# Shaping a nanobody against a HipA-like domain

Our target is the HipA-like C-terminal domain-containing protein from Corynebacterium cystitidis.

Target sequence: MNWEYHALESYRLAGARVAEAQTITVGDTTVLVLQRFDRGQHGQRISFISAMTATGKRDGEAADYLDIVDAIRHISGDIEGDLEELFRRATLNVVLGNTDDHLRNHAFLSRKEHWFLSPAFDVNPNPQLHARRATSIVGAAQFPEEVHALHPLAEECGLTTLRAKQIVEEIIAAAEHWELESVEQ

Starting nanobody, numbered sequentially along the chain: QVQLVESGGGSVQAGGSLRLSCAASGNTRSVLIVGWFRQAPGKEREGVAALRIKLGTTYYADSVKGRFTVSLDNAKNTVYLQMNSLKPEDTALYYCAAIDLLEVLASPSPDLYNYWGQGTQVTVSA

The predicted pose of the binder on its target:
């Protein structure tokens, strides 16, 4: 079972922006192939910057999801949509145990002179329950505090409690699909 | 809206085994974590083991690692704590607790776990 493929599938089923992916076999090896999202239909380049660049953070500096919230509010062409996507992504990362979600794994694409949060790429679940999160969530970097930090994150993302709960319900439904595939092994 | 009920406690001699059960009822669909805790007289409550429901990953405190095992029976909506090679220092009131993701969004909580059972006593004699 390819954990990365199933994590991306969970993102897709939960309504997150996710790079199209497929698995192929090369010899005895299964390889995950991701479609590039920084190219248009005719091969033209689409400008791409990392959240590290958008936030002005350097490699090794402490980073928090609130830094990405601030970047979205400064540069996004769809602040409300991108903030909702960020909350969905943060929640998925908590549920799936993706603690290696560095700022480099968050990015923006340029469209019509505006920036937009890119599809998710490089999602890697970590089975260690207490692993320290690379990008803290409203100051929380570990379980269980990171779970509770989703509450203030939703508020900072401008979400009503009702909308945040709807997003979580979609994520829970996606996670049930992941469990079913694992059992079928 | 989750109720947790522990059972399986009792008295055993050192070296013995017990299996605790944590039966969950109500709307458990958004429960992310179930943890086991214990509290000995005059001591602070401590985490013993935890299970991440969707991924099946587990955690054990160093004091019980290799002796205790947590598992889930989805059909019975029950989490078990199998306790082997019991020692007198394992004597405590044992609780199960849960983190419900939808409850986290409803309001901030001073407790990190949203729901708690009433506890079941485990006594290990020398």
């Amino acid at each position: 079972m390819n954990w990365e493929y199933h994590a991306l599938e969970s993102y897709r089923l939960a309504g997150a922006r996710v790079a199209e992916a497929q698995t192929i076999t090369v010899g005895d090896t299964t390889v995950l192939v991701l479609q590039r999202f920084d190219r248009g239909q005719h091969g033209q380049r689409i400008s791409f910057i990392s959240a590290m660049t958008a936030t002005g953070k350097r490699d090794g500096e402490a980073a928090d999801y609130l830094d990405i919230v601030d970047a979205i509010r400064h540069i996004s062409g769809d602040i409300e949509g991108d903030l909702e996507e960020l909350f969905r992504r943060a929640t998925l990362n908590v549920v799936l145990g993706n603690t290696d979600d560095h700022l480099r794994n968050h990015a923006f694409l340029s469209r019509k002179e505006h920036w937009f949060l890119s599809p998710a790429f490089d999602v890697n679940p970590n089975p260690q329950l207490h692993a320290r999160r690379a990008t803290s969530i409203v100051g929380a970097a570990q379980f269980p505090e990171e779970v509770h930090a989703l509450h203030p994150l939703a508020e900072e993302c401008g979400l009503t409690t009702l909308r945040a709960k709807q997003i979580v319900e979609e994520i829970i439904a996606a996670a049930e699909h992941w469990e079913l595939e694992s059992v079928e092994q | 809206q989750v109720q947790l009920v522990e059972s399986g406690g009792g008295s055993v001699q050192a070296g013995g085994s017990l299996r605790l059960s944590c039966a969950a009822s109500g709307n458990t669909r958004s429960v992310l974590i179930v943890g086991w805790f214990r509290q000995a007289p005059g001591k602070e409550r401590e985490g013993v083991a935890a299970l991440r429901i969707k991924l099946g990953t587990t955690y054990y405190a160093d004091s019980v690692k290799g002796r205790f095992t947590v598992s889930l029976d989805n059909a019975k909506n029950t989490v078990y704590l199998q306790m082997n090679s019991l020692k007198p220092e394992d004597t405590a009131l044992y609780y199960c607790a849960a983190i419900d993701l939808l409850e986290v969004l409803a309001s901030p909580s001073p407790d990190l776990y949203n729901y708690w059972g009433q506890g079941t006593q485990v006594t290990v004699s020398a």

Every structure and binding effect we discuss is computed, and none is measured.

## CDR2 and the target's loops

We begin with p.Tyr59His, in the binder's CDR2, where the tyrosine lies against target Leu129 and His130. Under this mutation, predicted affinity does not move. Histidine keeps both contacts and adds a hydrogen bond to His130, which may only repay the cost of shedding water. The starting design remains our reference, the best design so far.

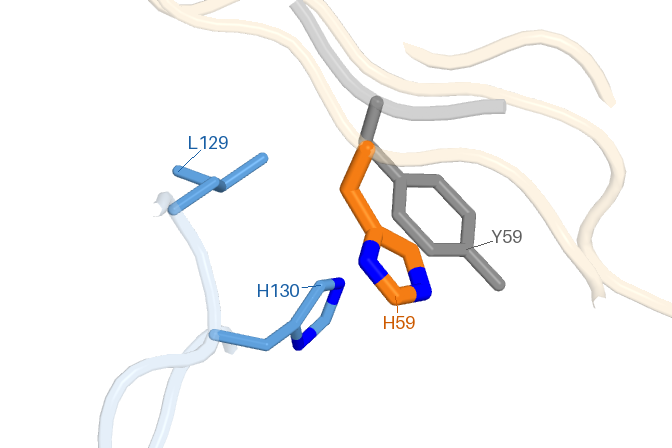
p.Tyr59His beside target Leu129 and His130, with the old side chain gray, the new one orange and target residues blue. Dashes in these pictures mark polar contacts in a single prediction; the discussion ignores those that don't recur across predictions.

Next comes p.Leu55His, replacing a CDR2 leucine that rests on target Leu96 and Trp178. For this variant, binding probably persists unchanged. The histidine ring covers the same partners, so the site seems to accept some polarity. We keep the reference.

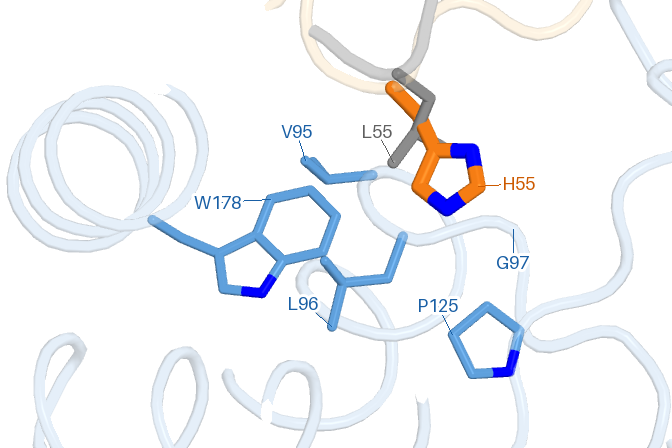
p.Leu55His with target Val95, Leu96 and Trp178.

Now we pair p.Leu55Tyr with p.Tyr59Phe, changing the binder residues over target Leu96 and Trp178 and over Leu129 and His130, respectively. As a result, predicted affinity is neither gained nor lost. Tyr55 extends to target Val95 and Leu180, while Phe59 keeps the old contacts. Touching more surface brings no evident benefit here, and the pair is set aside.

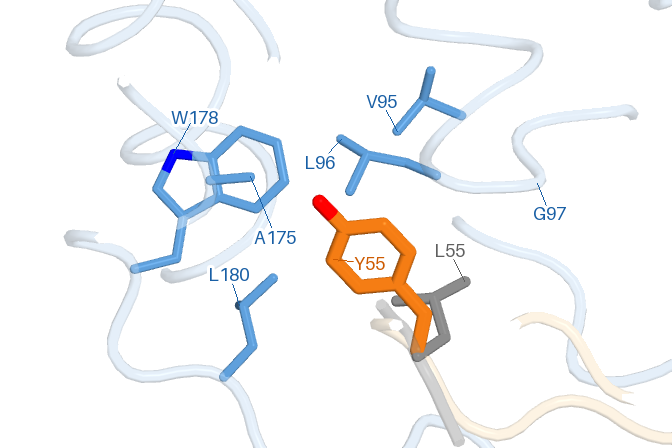
p.Leu55Tyr with target Val95, Leu96, Trp178 and Leu180.

## CDR3 and the helical face

Consider p.Leu105Lys. This CDR3 leucine nestles among target Phe87, Leu150, Ala164, Lys165 and Val168, and its backbone hydrogen-bonds to His151. Under the mutation, computed affinity moves downward. The lysine finds no stable partner, and binder Val104 loses target Val147. A charge is probably unwelcome in this largely hydrophobic hollow, so leucine stays.

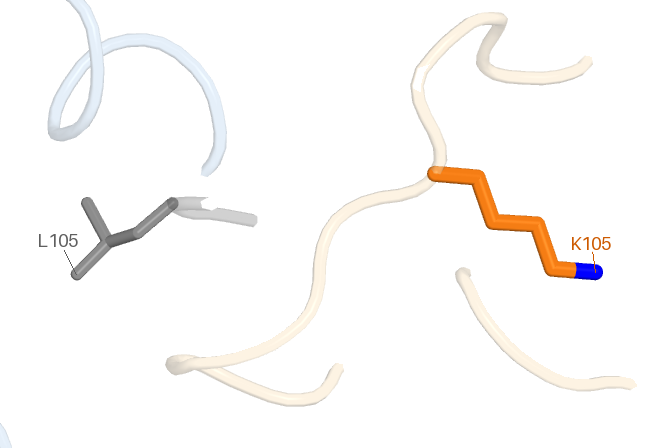
p.Leu105Lys, with the old binder laid onto the new pose.

The next candidate combines p.Leu55Val with p.Tyr113Glu. Binder Leu55 sits on target Leu96 and Trp178, while Tyr113 in CDR3 only grazes Phe143 and His148. For this variant, predicted binding stays about level. Valine holds Leu96 and trades Trp178 for Leu180, and the glutamate just brushes His148. Both positions look tolerant, and the reference stands.

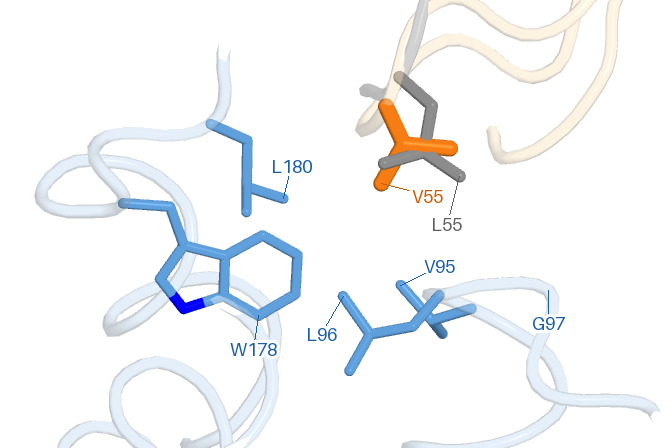
p.Leu55Val with target Leu96, Trp178 and Leu180.

## CDR1 and neighboring CDR3 contacts

In CDR1, p.Arg29Phe replaces an arginine that forms a salt bridge with target Glu176. As a result, affinity is predicted to rise. The phenylalanine settles against target Glu169 and Ile172, and elsewhere binder Arg52 gains a hydrogen bond to the backbone of target Val95. An exposed salt bridge competes with water, so covering nonpolar helix surface may be worth more. This candidate becomes the reference.

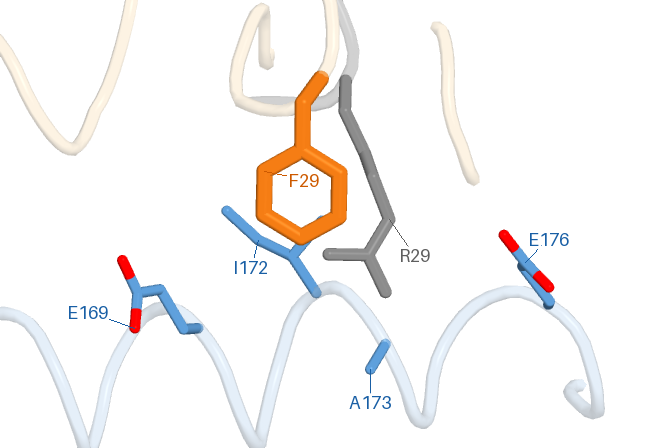
p.Arg29Phe with target Glu169, Ile172, Ala173 and Glu176.

On that background we try p.Ile33Arg, where the CDR1 isoleucine contacts target Phe143. Under this mutation, modelled affinity moves sharply downward. Arginine still touches Phe143 and reaches Leu129, but binder Arg52 loses its hydrogen bonds to the backbone of target Val94 and Val95. A long, charged side chain between hydrophobic partners may unsettle that nearby arginine. We retain Ile33.

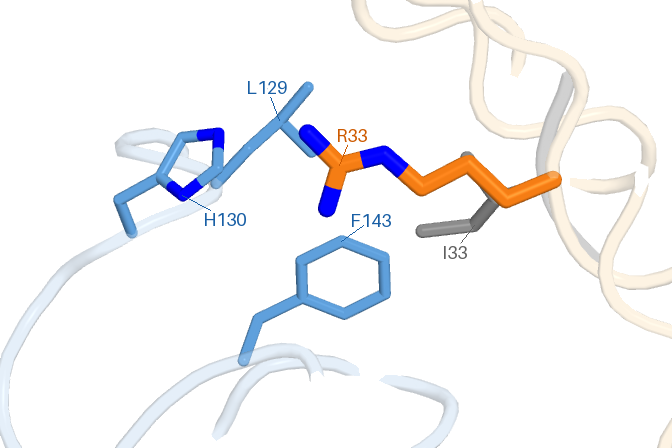
p.Ile33Arg with target Leu129, His130 and Phe143.

Then p.Leu101Ser changes a CDR3 leucine that leans on target Val168. For this variant, binding probably deteriorates a great deal. Serine scarcely reaches Val168 or Ile172, and binder Leu32 loses target Val147. One plausible cost is a hydroxyl stranded in nonpolar surroundings. The mutation is dropped.

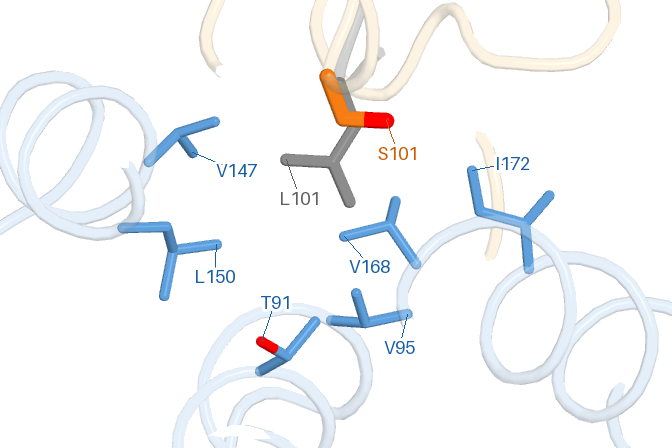
p.Leu101Ser with target Val147, Leu150, Val168 and Ile172.

Back in CDR1, p.Ser30Asp alters a serine that only skims target Ile172. As a result, much of the predicted affinity is lost. Aspartate presses against Ile172, and binder Phe29 loses target Glu169. The likely trouble is a carboxylate on a hydrophobic side chain, along a helix that is already acidic. Serine stays.

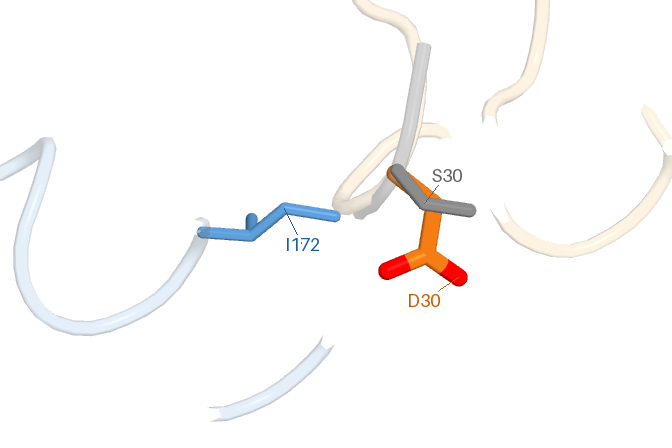
p.Ser30Asp beside target Ile172.

We change that same serine, at the edge of target Ile172, with p.Ser30Ala. Under this mutation, computed affinity holds steady. Alanine makes equally faint contact, suggesting that the hydroxyl is dispensable and that a small, neutral residue suffices. The reference is unchanged.

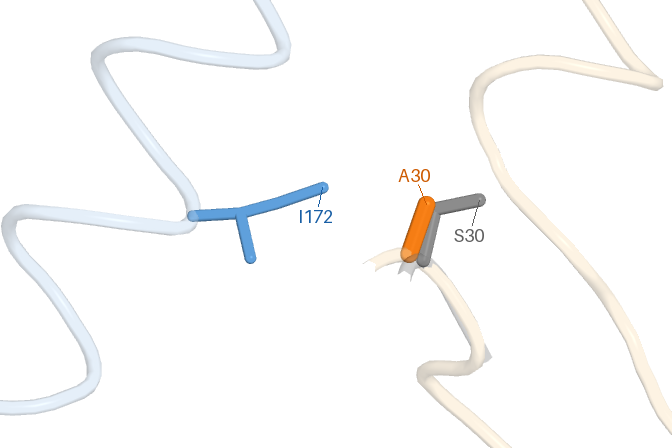
p.Ser30Ala beside target Ile172.

In CDR3, p.Leu102Lys replaces a leucine lying across target Lys165, Val168 and Glu169. For this variant, predicted binding deteriorates severely. Lysine forms a salt bridge with Glu169 but gives up Lys165 and Val168. The charge pair apparently cannot replace the nonpolar cover, and target Lys165 may also repel the newcomer. We keep leucine.

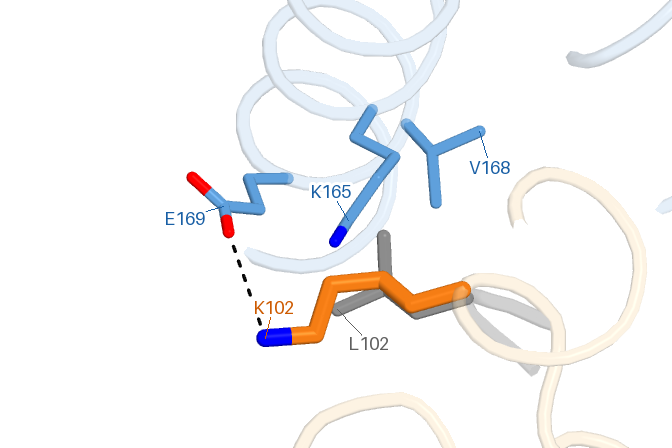
p.Leu102Lys with target Lys165, Val168 and Glu169.

## Around the target's Val95 and Pro127

Our next candidate is p.Arg52Lys, at the CDR2 arginine that hydrogen-bonds to the backbone of target Val94 and Val95. As a result, modelled affinity is neither gained nor lost. Lysine makes the same bonds, so either long, positive donor seems able to serve these carbonyls. Arginine remains in the reference.

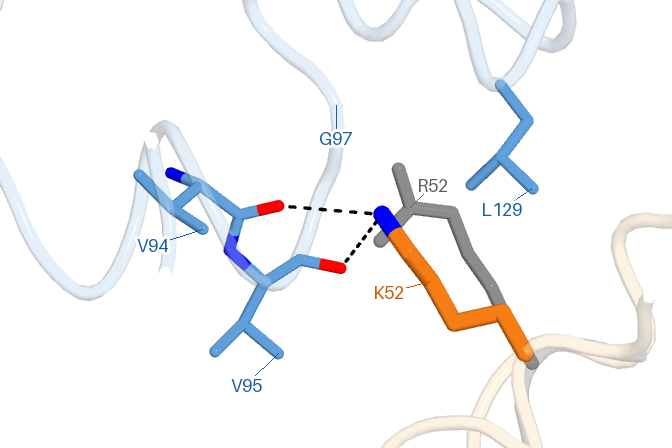
p.Arg52Lys with target Val94, Val95 and Leu129.

Now take p.Ile33Leu together with p.Lys54Ile. Binder Ile33 touches target Phe143, and Lys54 in CDR2 touches Ala175. Under this pair, predicted affinity moves upward. Leu33 adds target Pro144 and Ile54 adds Val95, each keeping its old partner. Broader hydrophobic contact is a reasonable explanation, though we cannot divide the credit between the mutations. Both enter the reference.

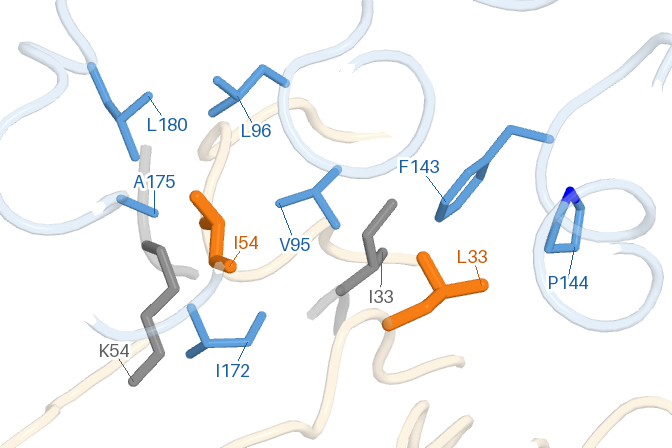
p.Ile33Leu and p.Lys54Ile with target Val95, Phe143, Pro144 and Ala175.

From there, p.Thr57Gly removes a CDR2 side chain that now rests on target Leu129. For this variant, binding probably improves. Glycine itself hardly touches target Pro127 and Val183. However, binder Arg52 recovers a backbone bond to target Val95 that lapsed in the previous step and meets Pro127, while binder Leu55 reaches target Leu180. Extra room or flexibility may let the loop seat better. We carry Gly57 forward.

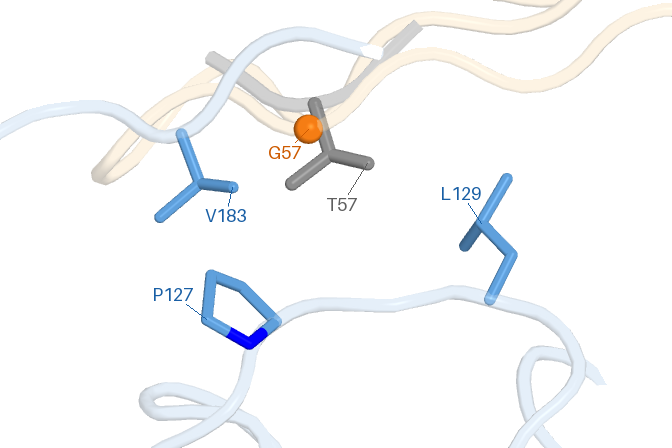
p.Thr57Gly with target Pro127, Leu129 and Val183.

## The rim and the shared helical contacts

With p.Pro108Lys we change a CDR3 proline that sits against target His151. As a result, predicted affinity stays about where it was. Lysine makes only glancing contact. The binder backbone at Val104, Leu105 and Ser107 gains hydrogen bonds to target His151, while that of Leu112 loses its bond to His148. These shifts may offset each other, and we keep proline.

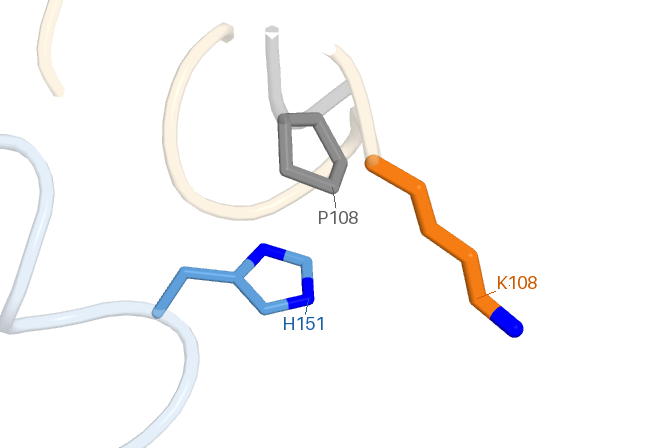
p.Pro108Lys beside target His151.

We revisit p.Tyr59Phe, this time alone, with the binder's tyrosine resting on target His130. Under this mutation, computed affinity does not move. Phenylalanine keeps His130 and adds target Phe143. All the rings tried here perform similarly, so the hydroxyl seems unnecessary. The reference holds.

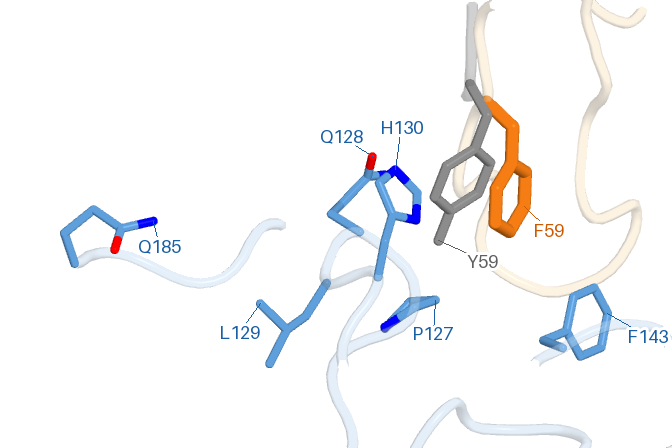
p.Tyr59Phe with target Leu129, His130 and Phe143.

Next is p.Leu101Ala, where the binder's leucine now contacts target Leu150 and Val168. For this variant, binding probably persists unchanged. Alanine only brushes target Val147 and Val168, while binder Leu105 picks up target Leu150. Serine's penalty may therefore reflect polarity more than lost bulk, although it was tested on an earlier reference. We leave Leu101 in place.

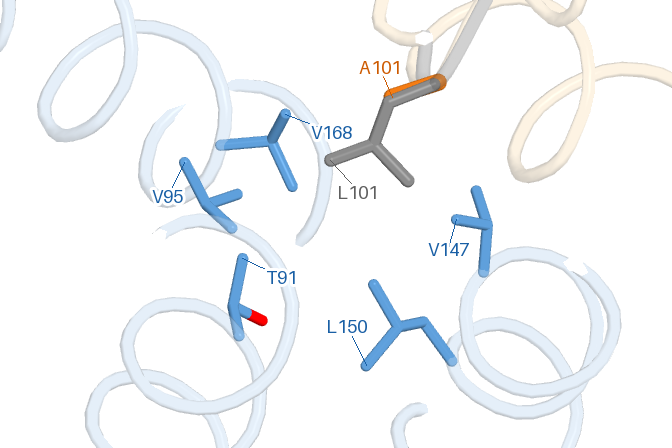
p.Leu101Ala with target Val147, Leu150 and Val168.

We also combine p.Leu55Ser with p.Leu102Tyr. Binder Leu55 now contacts target Leu96, Pro127 and Leu180 and shares a backbone hydrogen bond with Val183, while binder Leu102 spans target Lys165, Val168 and Glu169. As a result of the pair, affinity is predicted to fall. Ser55 keeps only Leu96 and bonds to the backbone of target Val95. Tyr102 retains its partners and adds a hydrogen bond to Glu169. Lost packing at position 55 could be responsible, but neither mutation is tested alone, and we adopt neither.

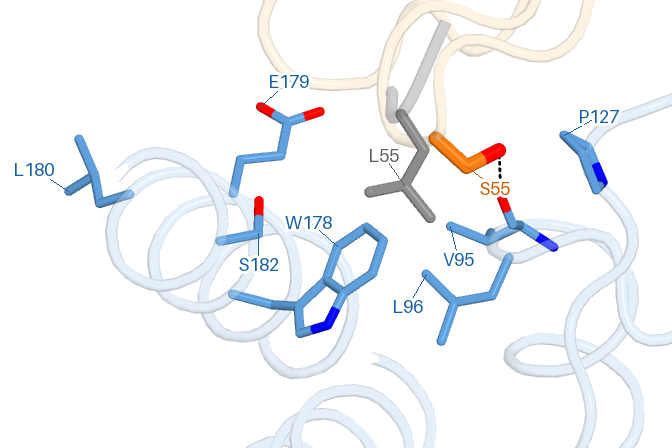
p.Leu55Ser with target Val95, Leu96, Pro127 and Leu180.

## What this surface asks for

The best design overall carries p.Arg29Phe, p.Ile33Leu, p.Lys54Ile and p.Thr57Gly. It is predicted to bind far better than the start, with a confidently modelled interface.

Final sequence: QVQLVESGGGSVQAGGSLRLSCAASGNTFSVLLVGWFRQAPGKEREGVAALRIILGGTYYADSVKGRFTVSLDNAKNTVYLQMNSLKPEDTALYYCAAIDLLEVLASPSPDLYNYWGQGTQVTVSA

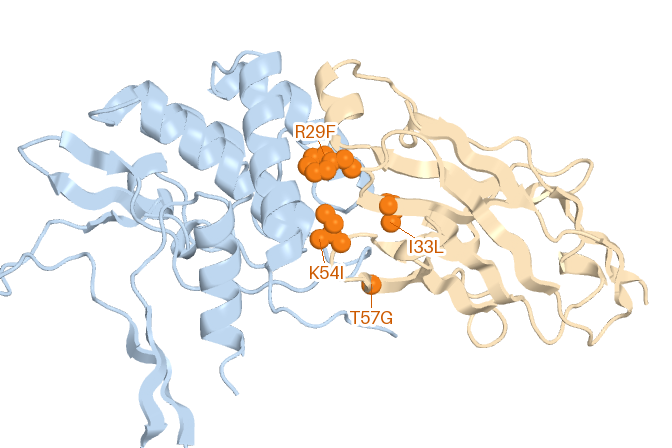
The final complex, with the target pale blue, the binder pale orange and the side chains that differ from the start as orange spheres.

The predictions favor hydrophobic cover on the target's helices. That means binder Leu102 and Leu105 around target Lys165 and Val168, and Phe29 against target Glu169 and Ile172. Binder position 101 appears to need a nonpolar side chain, though alanine will do. Binder Leu33 on target Phe143 and Pro144 and Ile54 on target Val95 are favored as a pair.

In CDR2, the predictions favor arginine or lysine at 52, bonding to the backbone of target Val94 and Val95, and glycine at 57. Position 59 accepts several rings, and 55 accepts leucine, histidine, tyrosine or valine, with serine in doubt. In CDR1, position 30 suits something small and neutral.

They disfavor the charges tried at binder positions 30, 33, 102 and 105, and serine at 101. On this target, a new salt bridge or hydrogen bond is no assurance of better predicted binding, especially when it costs nonpolar contact.